Student: How does a nanobody grip a helical surface that mixes charged glutamates, greasy side chains and glycines with no side chain to hold? The target is a polyketide cyclase/dehydrase/lipid transport protein from Flavobacteriaceae.

Target sequence: MKKQFIHNIEFQTPASSNSVYDFAKNVERRSEWISIIKKVELLDSPITVGSKFKENTNKGTMILEFTELKPNNKVRYKTIESKGLFADINWDIKETNGKSFVHISFSFQAKGFAKIILPLIFNKIKQGINEDIGILQGLLIS

Starting nanobody: EVQLVESGGGLVQAGGSLRLSCVASGITFNDKAQAWYRQPPGNERDWVATIHKSNSVYADSVKGRFTVSRDNAKNTLYLQMNSLEPEDTATYYCWDQANKIWGQGTLVTVSS

Predicted complex (target, then binder):
């Protein structure tokens, strides 16, 4: 019942590790590439570890908290409040030969009734993430 | 109201070319992101290409064969598809990131 459902994404981009880090940390821009997010609101400023933000999605509102911030290398945040679906999102970034290599881990857990639903919809969640990453890659090279 | 309408699909022999168009009405394409996706018969929708400002990125399976472009004066997004393969058979969809809307799709069939 504490099973994690994990989807990993990897890609290369000509964007610098600094640009990728800044983009990943700027969570208000998540609504630009994540199709189910309508709006993101920062609850704390400036953004540091422990800062919180709110996401309004098609499936309800979530509160998330930054757990790791390592300049040009790592951005991590997790759901701290939701109706039953909890995400832990981890960006790992490194730069080699003028390109950035980006790894994003999407880890989901469920509580309550969502425990039954998450296994049934996880393939659809993965497919939605795969589609969203196409938009993200476009936004990074601006 | 707000619509994206794809056209230019059809039947083509392997090795051939097609150009797809996506005309927007009710909105204006601009420097925001637009994308092409495709759904092969009986399969899930796959990302094909994204254009943002003057830059474009492609899925590995189409890189070097497909080109996305945008003509803002005509409010039209294009996908030039060259060296088509049977695996390119799909319904192709246009996506506008700013308004989060899909087109209705245009069918491309590549025969061997």
């Amino acid at each position: 019942m504490k099973k994690q459902f994990i989807h990993n994404i990897e890609f290369q981009t000509p964007a610098s590790s600094n640009s990728v880090y800044d983009f990943a940390k700027n969570v208000e821009r998540r609504s630009e590439w994540i199709s189910i997010i309508k709006k993101v609101e920062l609850l704390d400023s400036p953004i540091t570890v422990g800062s919180k933000f709110k996401e309004n999605t098609n499936k309800g509102t979530m509160i998330l908290e930054f757990t790791e911030l390592k300049p040009n290398n790592k951005v991590r945040y997790k759901t701290i409040e939701s109706k039953g679906l909890f995400a832990d999102i981890n960006w790992d970034i490194k730069e080699t030969n003028g390109k950035s290599f980006v790894h994003i881990s999407f880890s989901f857990q469920a509580k309550g009734f969502a425990k039954i639903i998450l296994p049934l919809i996880f393939n659809k969640i993965k497919q939605g993430i795969n589609e969203d990453i196409g938009i993200l890659q476009g936004l990074l090279i601006s | 109201e707000v619509q994206l309408v794809e056209s230019g699909g059809g039947l083509v022999q392997a090795g051939g070319s097609l150009r797809l168009s996506c005309v927007a009405s009710g909105i204006t394409f601009n420097d925001k992101a637009q994308a092409w996706y495709r759904q092969p018969p009986g399969n899930e929708r796959d990302w094909v290409a994204t254009i943002h400002k003057s830059n474009s990125v492609y899925a590995d399976s189409v890189k070097g064969r497909f080109t996305v472009s945008r003509d803002n004066a005509k409010n039209t997004l294009y996908l030039q598809m060259n060296s088509l393969e049977p695996e390119d058979t799909a319904t192709y969809y246009c996506w506008d990131q700013a308004n989060k809307i899909w087109g209705q799709g245009t069918l491309v069939t590549v025969s061997s």

Tutor: It can cover the greasy parts, pair with charges and hydrogen-bond to exposed backbone. Here, binder W95 lies against target I135, and binder R45 forms a salt bridge with target E131. All structures and binding effects here are computed predictions, not laboratory measurements. Numbering is sequential along each chain.

Student: What does the binder change S56T do?

Tutor: S56, in CDR2, only grazes target I141. Predicted affinity falls with threonine. It grazes I141 too, but binder H52 loses its contact and backbone hydrogen bond with target G138, so the branched side chain may nudge the loop. The starting design remains the parent, the best design so far.

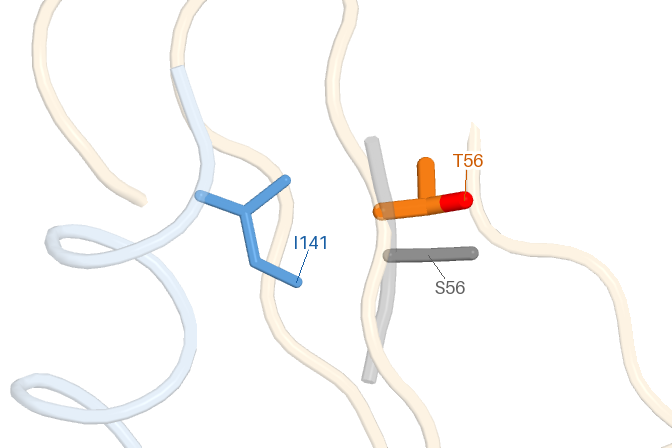
S56T beside target I141, with the old side chain gray, the new one orange and the target blue. Throughout, dashed lines are the polar contacts of just the one model drawn; the discussion ignores those that don't recur across predictions.

Student: And N55D/K100E?

Tutor: N55, in CDR2, touches target I141 and hydrogen-bonds to its backbone, while K100, in CDR3, bonds to the backbone of target S31 and I37. The pair is computed to be strongly unfavorable. The mutant cannot be placed reliably. Carboxylates may suit backbone carbonyls poorly, though neither change is isolated.

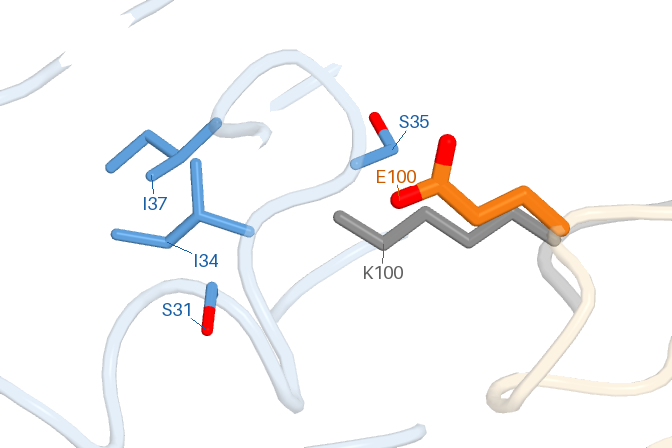
K100E overlaid on the parent's pose, near target S31, S35 and I37.

Student: What about N55G alone?

Tutor: This removes the side chain that meets target I141, and predicted affinity falls steeply. No dependable binding arrangement emerges. Lost contact or a floppier loop could be responsible.

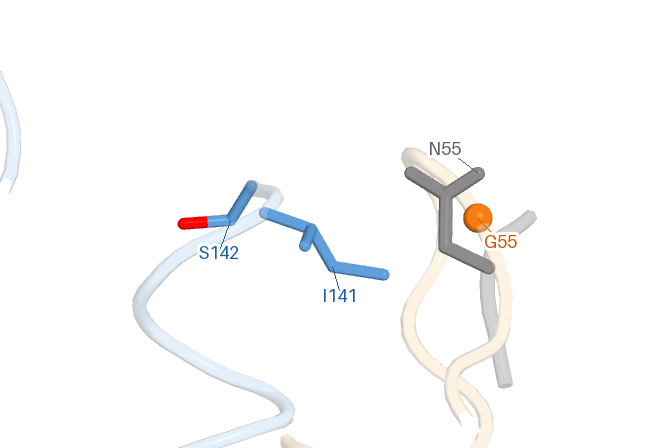
N55G beside target I141 and S142.

Student: How does Q97S fare?

Tutor: Q97, in CDR3, rests against target E32 and I135 and hydrogen-bonds to the E32 backbone. Predicted affinity rises sharply, making this mutant the parent. Serine only brushes those residues, while binder W95 and K100 gain contact with target S35. Hydrogen bonds from binder H52 to target G138 and binder K100 to target I37 disappear. Perhaps a shorter side chain lets CDR3 settle better, outweighing the lost bonds.

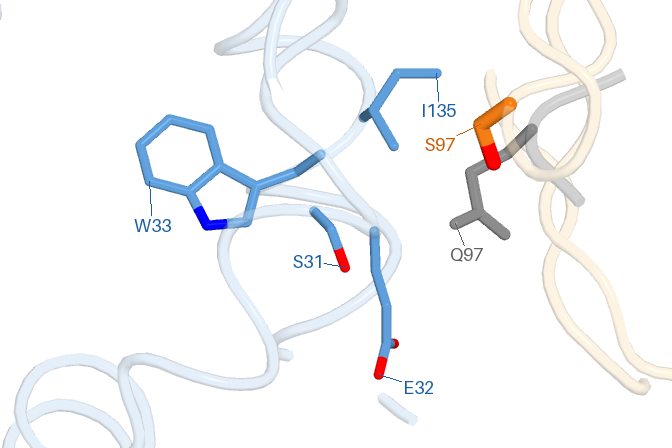
Q97S among target S31, E32, W33 and I135.

Student: What happens with A35D/V57D on that parent?

Tutor: A35, in CDR1, skims target I135, and V57, in CDR2, leans on target Q137 and I141. Predicted affinity falls a long way. The complex is uncertain, but either charge could be costly to bury beside an isoleucine.

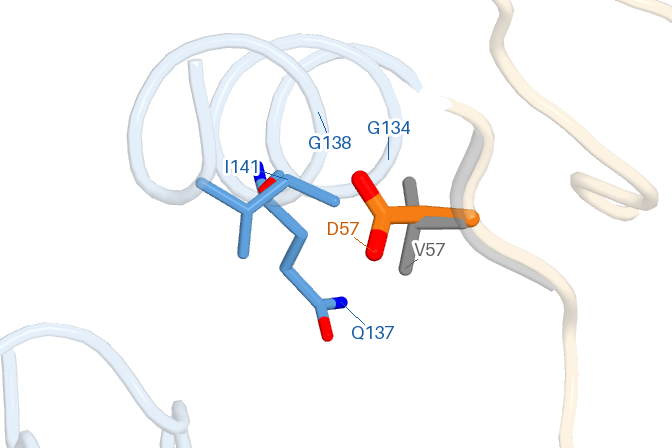
V57D overlaid on the parent's pose, near target Q137 and I141.

Student: And T50H/V57Q?

Tutor: T50, in CDR2, hydrogen-bonds to the backbone of target G134 and touches I135 and G138, while V57 covers target Q137 and I141. Together the changes are computed to be highly unfavorable, leaving no trustworthy placement. Histidine may crowd the helix, or glutamine may cover I141 poorly.

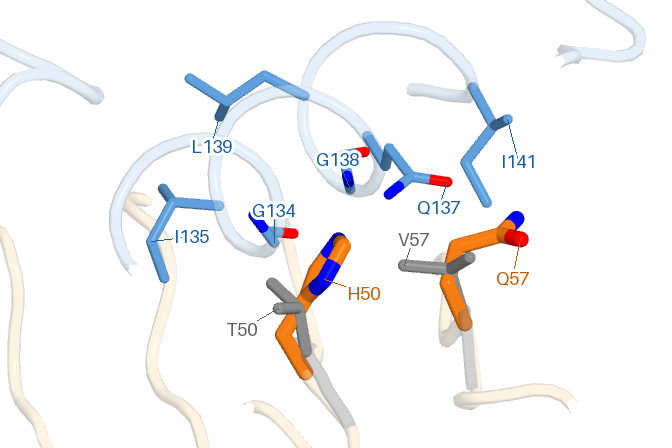
T50H/V57Q overlaid on the parent's pose, along target G134, I135, Q137, G138 and I141.

Student: What does H52M do?

Tutor: In this parent, H52 of CDR2 contacts target L139 and S142 and hydrogen-bonds to the latter. With methionine, predicted affinity falls sharply. Its contacts are unresolved, but a flexible, nonpolar chain plausibly replaces neither the ring's shape nor its hydrogen bonding.

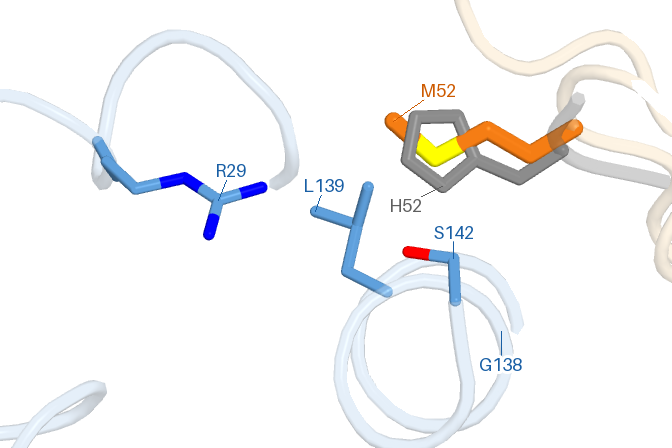
H52M near target R29, G138, L139 and S142.

Student: How about S56R?

Tutor: The serine still has only glancing contact with target I141. Arginine is computed to be very unfavorable, and the binder finds no convincing position. So little original contact does not explain the loss.

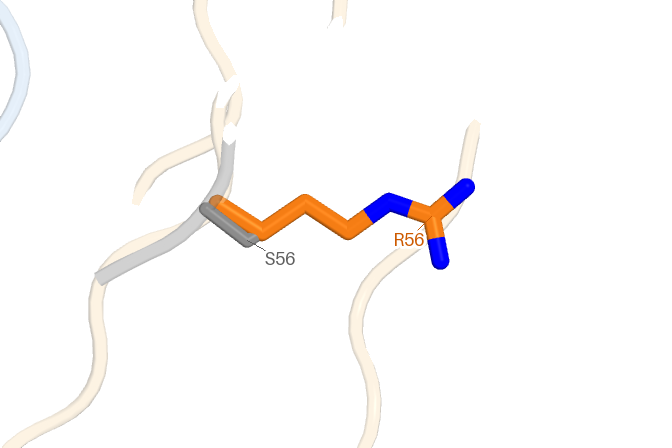
S56R, with no target residue close enough to draw.

Student: And A33S/H52K?

Tutor: A33, in CDR1, just reaches target I135 and L139, and H52 meets target L139 and S142. Predicted affinity falls heavily, with no reliable structure to inspect. Losing the histidine ring would fit the H52M result, but the serine may contribute.

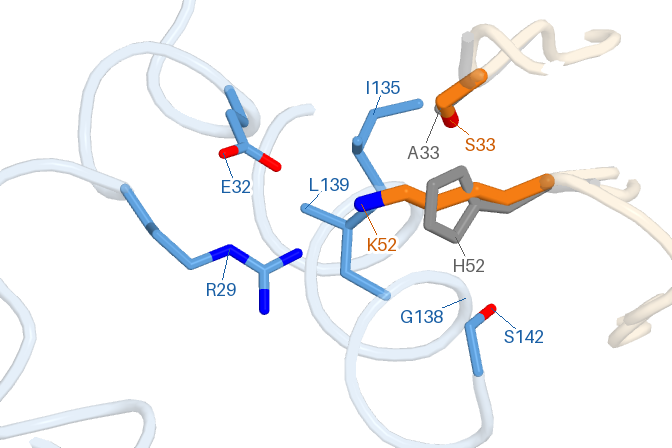
A33S/H52K overlaid on the parent's pose, near target I135, L139 and S142.

Student: What about H52N?

Tutor: This replaces the ring lying against target L139 and S142 with a small amide. It is computed to be strongly unfavorable. Asparagine hydrogen-bonds to target S142 and the G138 backbone, yet loses the ring's packing. That suggests hydrogen bonds alone are not enough here.

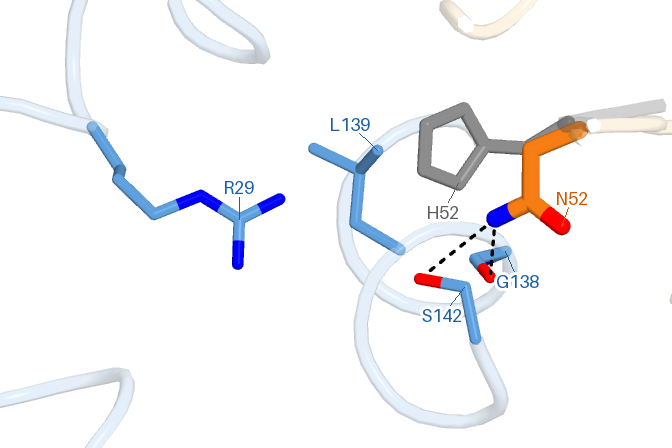
H52N near target R29, G138, L139 and S142.

Student: How does N55L/V57L fare?

Tutor: Both parent residues touch target I141, and V57 also meets target Q137. Predicted affinity falls far below the parent's. The mutant's placement is doubtful. Leucine is greasy enough for an isoleucine partner, so shape or loop geometry may be the problem.

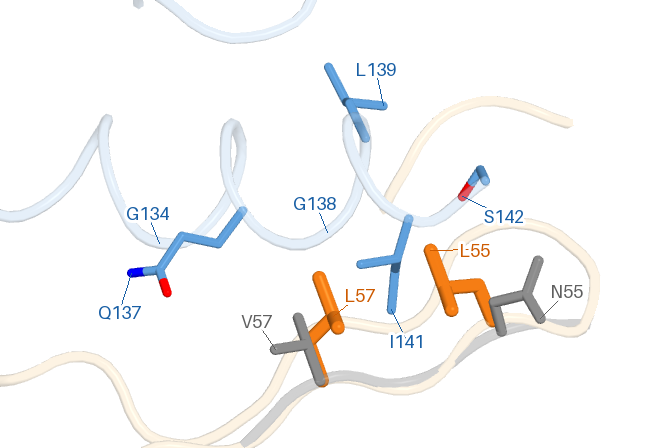
N55L/V57L overlaid on the parent's pose, near target Q137 and I141.

Student: And N55S/K100Y?

Tutor: N55 sits against target I141, while K100 now touches target S35 and bonds to the backbone of S31 and I34. This combination is computed to be very unfavorable, and its contacts cannot be trusted. Tyrosine may fail to reproduce lysine's backbone bonds, or serine may be too short to cover I141.

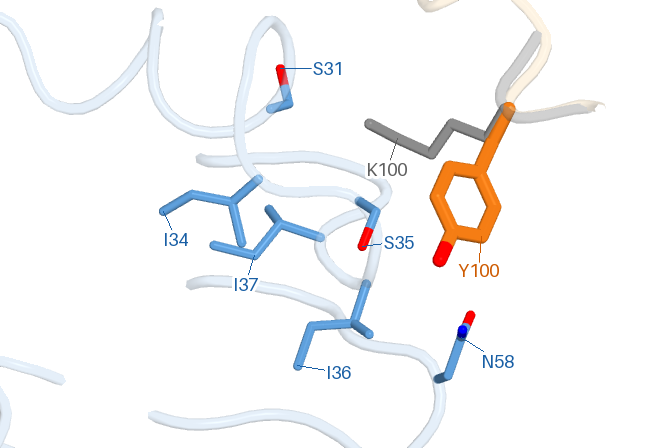
K100Y overlaid on the parent's pose, near target S31, I34 and S35.

Student: What happens with A33P/S97D?

Tutor: A33 lightly contacts target I135 and L139, as S97 does target E32 and I135. Predicted affinity rises, and both changes pass into the new parent. Proline nestles against I135 and L139, and aspartate against I135. Binder H52 regains its bond to the target G138 backbone, while binder K100 loses its bond to target I34. Closer packing probably helps, but neither change can be credited alone.

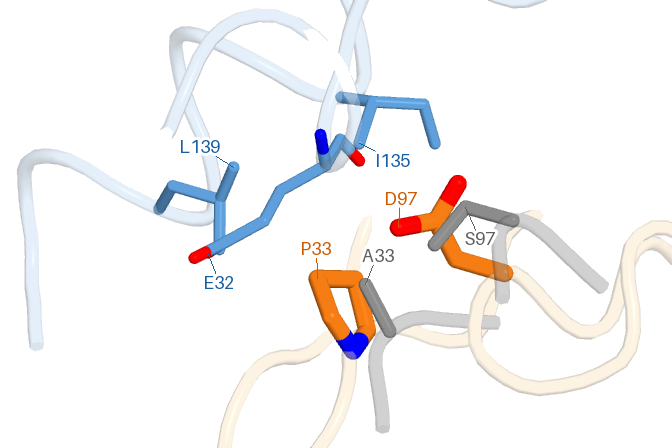
A33P/S97D beside target E32, I135 and L139.

Student: What about A35Y/K100A?

Tutor: A35 grazes target I135, and K100 now bonds to the backbone of target S31 and E32. Predicted affinity falls steeply, with no credible arrangement. Tyrosine may be too bulky, and alanine cannot make lysine's side-chain bonds. Either could matter.

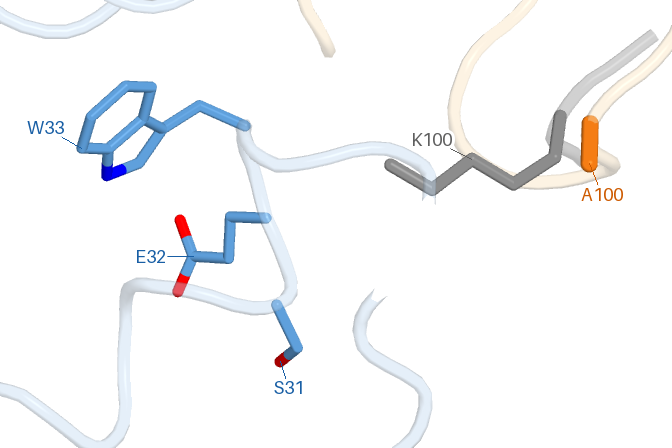
K100A overlaid on the parent's pose, near target S31, E32 and W33.

Student: And V57A?

Tutor: V57 still spans target Q137 and I141. Trimming it is computed to be highly unfavorable. Alanine keeps the Q137 contact but no longer reaches I141, which suggests that this hydrophobic contact matters.

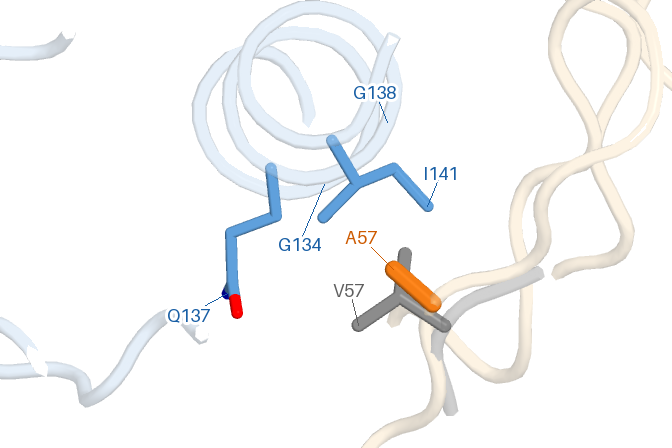
V57A near target G134, Q137, G138 and I141.

Student: Which design comes out best overall?

Tutor: The one carrying A33P/Q97D relative to the start. Its predicted affinity is far higher, and its interface is modelled with confidence.

Final nanobody: EVQLVESGGGLVQAGGSLRLSCVASGITFNDKPQAWYRQPPGNERDWVATIHKSNSVYADSVKGRFTVSRDNAKNTLYLQMNSLEPEDTATYYCWDDANKIWGQGTLVTVSS

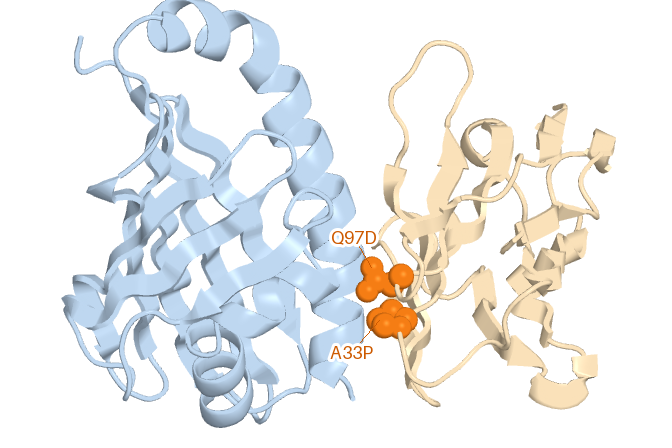
The final complex, with the target pale blue, the binder pale orange and the changed side chains as orange spheres.

Student: So what does this target want from a binder?

Tutor: The predictions favor a close fit along the target helix bearing I135, L139 and I141. On the binder, that means histidine at 52 for both packing and hydrogen bonding, valine at 57 to reach target I141, and asparagine retained at 55. Position 97 does better with something shorter than glutamine: serine, or better still aspartate paired with proline at 33.

Binder T50 and K100 supply hydrogen bonds to the target backbone, though they are only changed alongside other residues. Binder Y37, E44, R45, W47, K53 and W95 also line the interface but are untested.

The predictions disfavor threonine or arginine at 56, glycine at 55, alanine at 57, and methionine or asparagine at 52. Less certainly, they argue against bulk or charge at 35, a larger residue at 50, and giving up lysine at 100.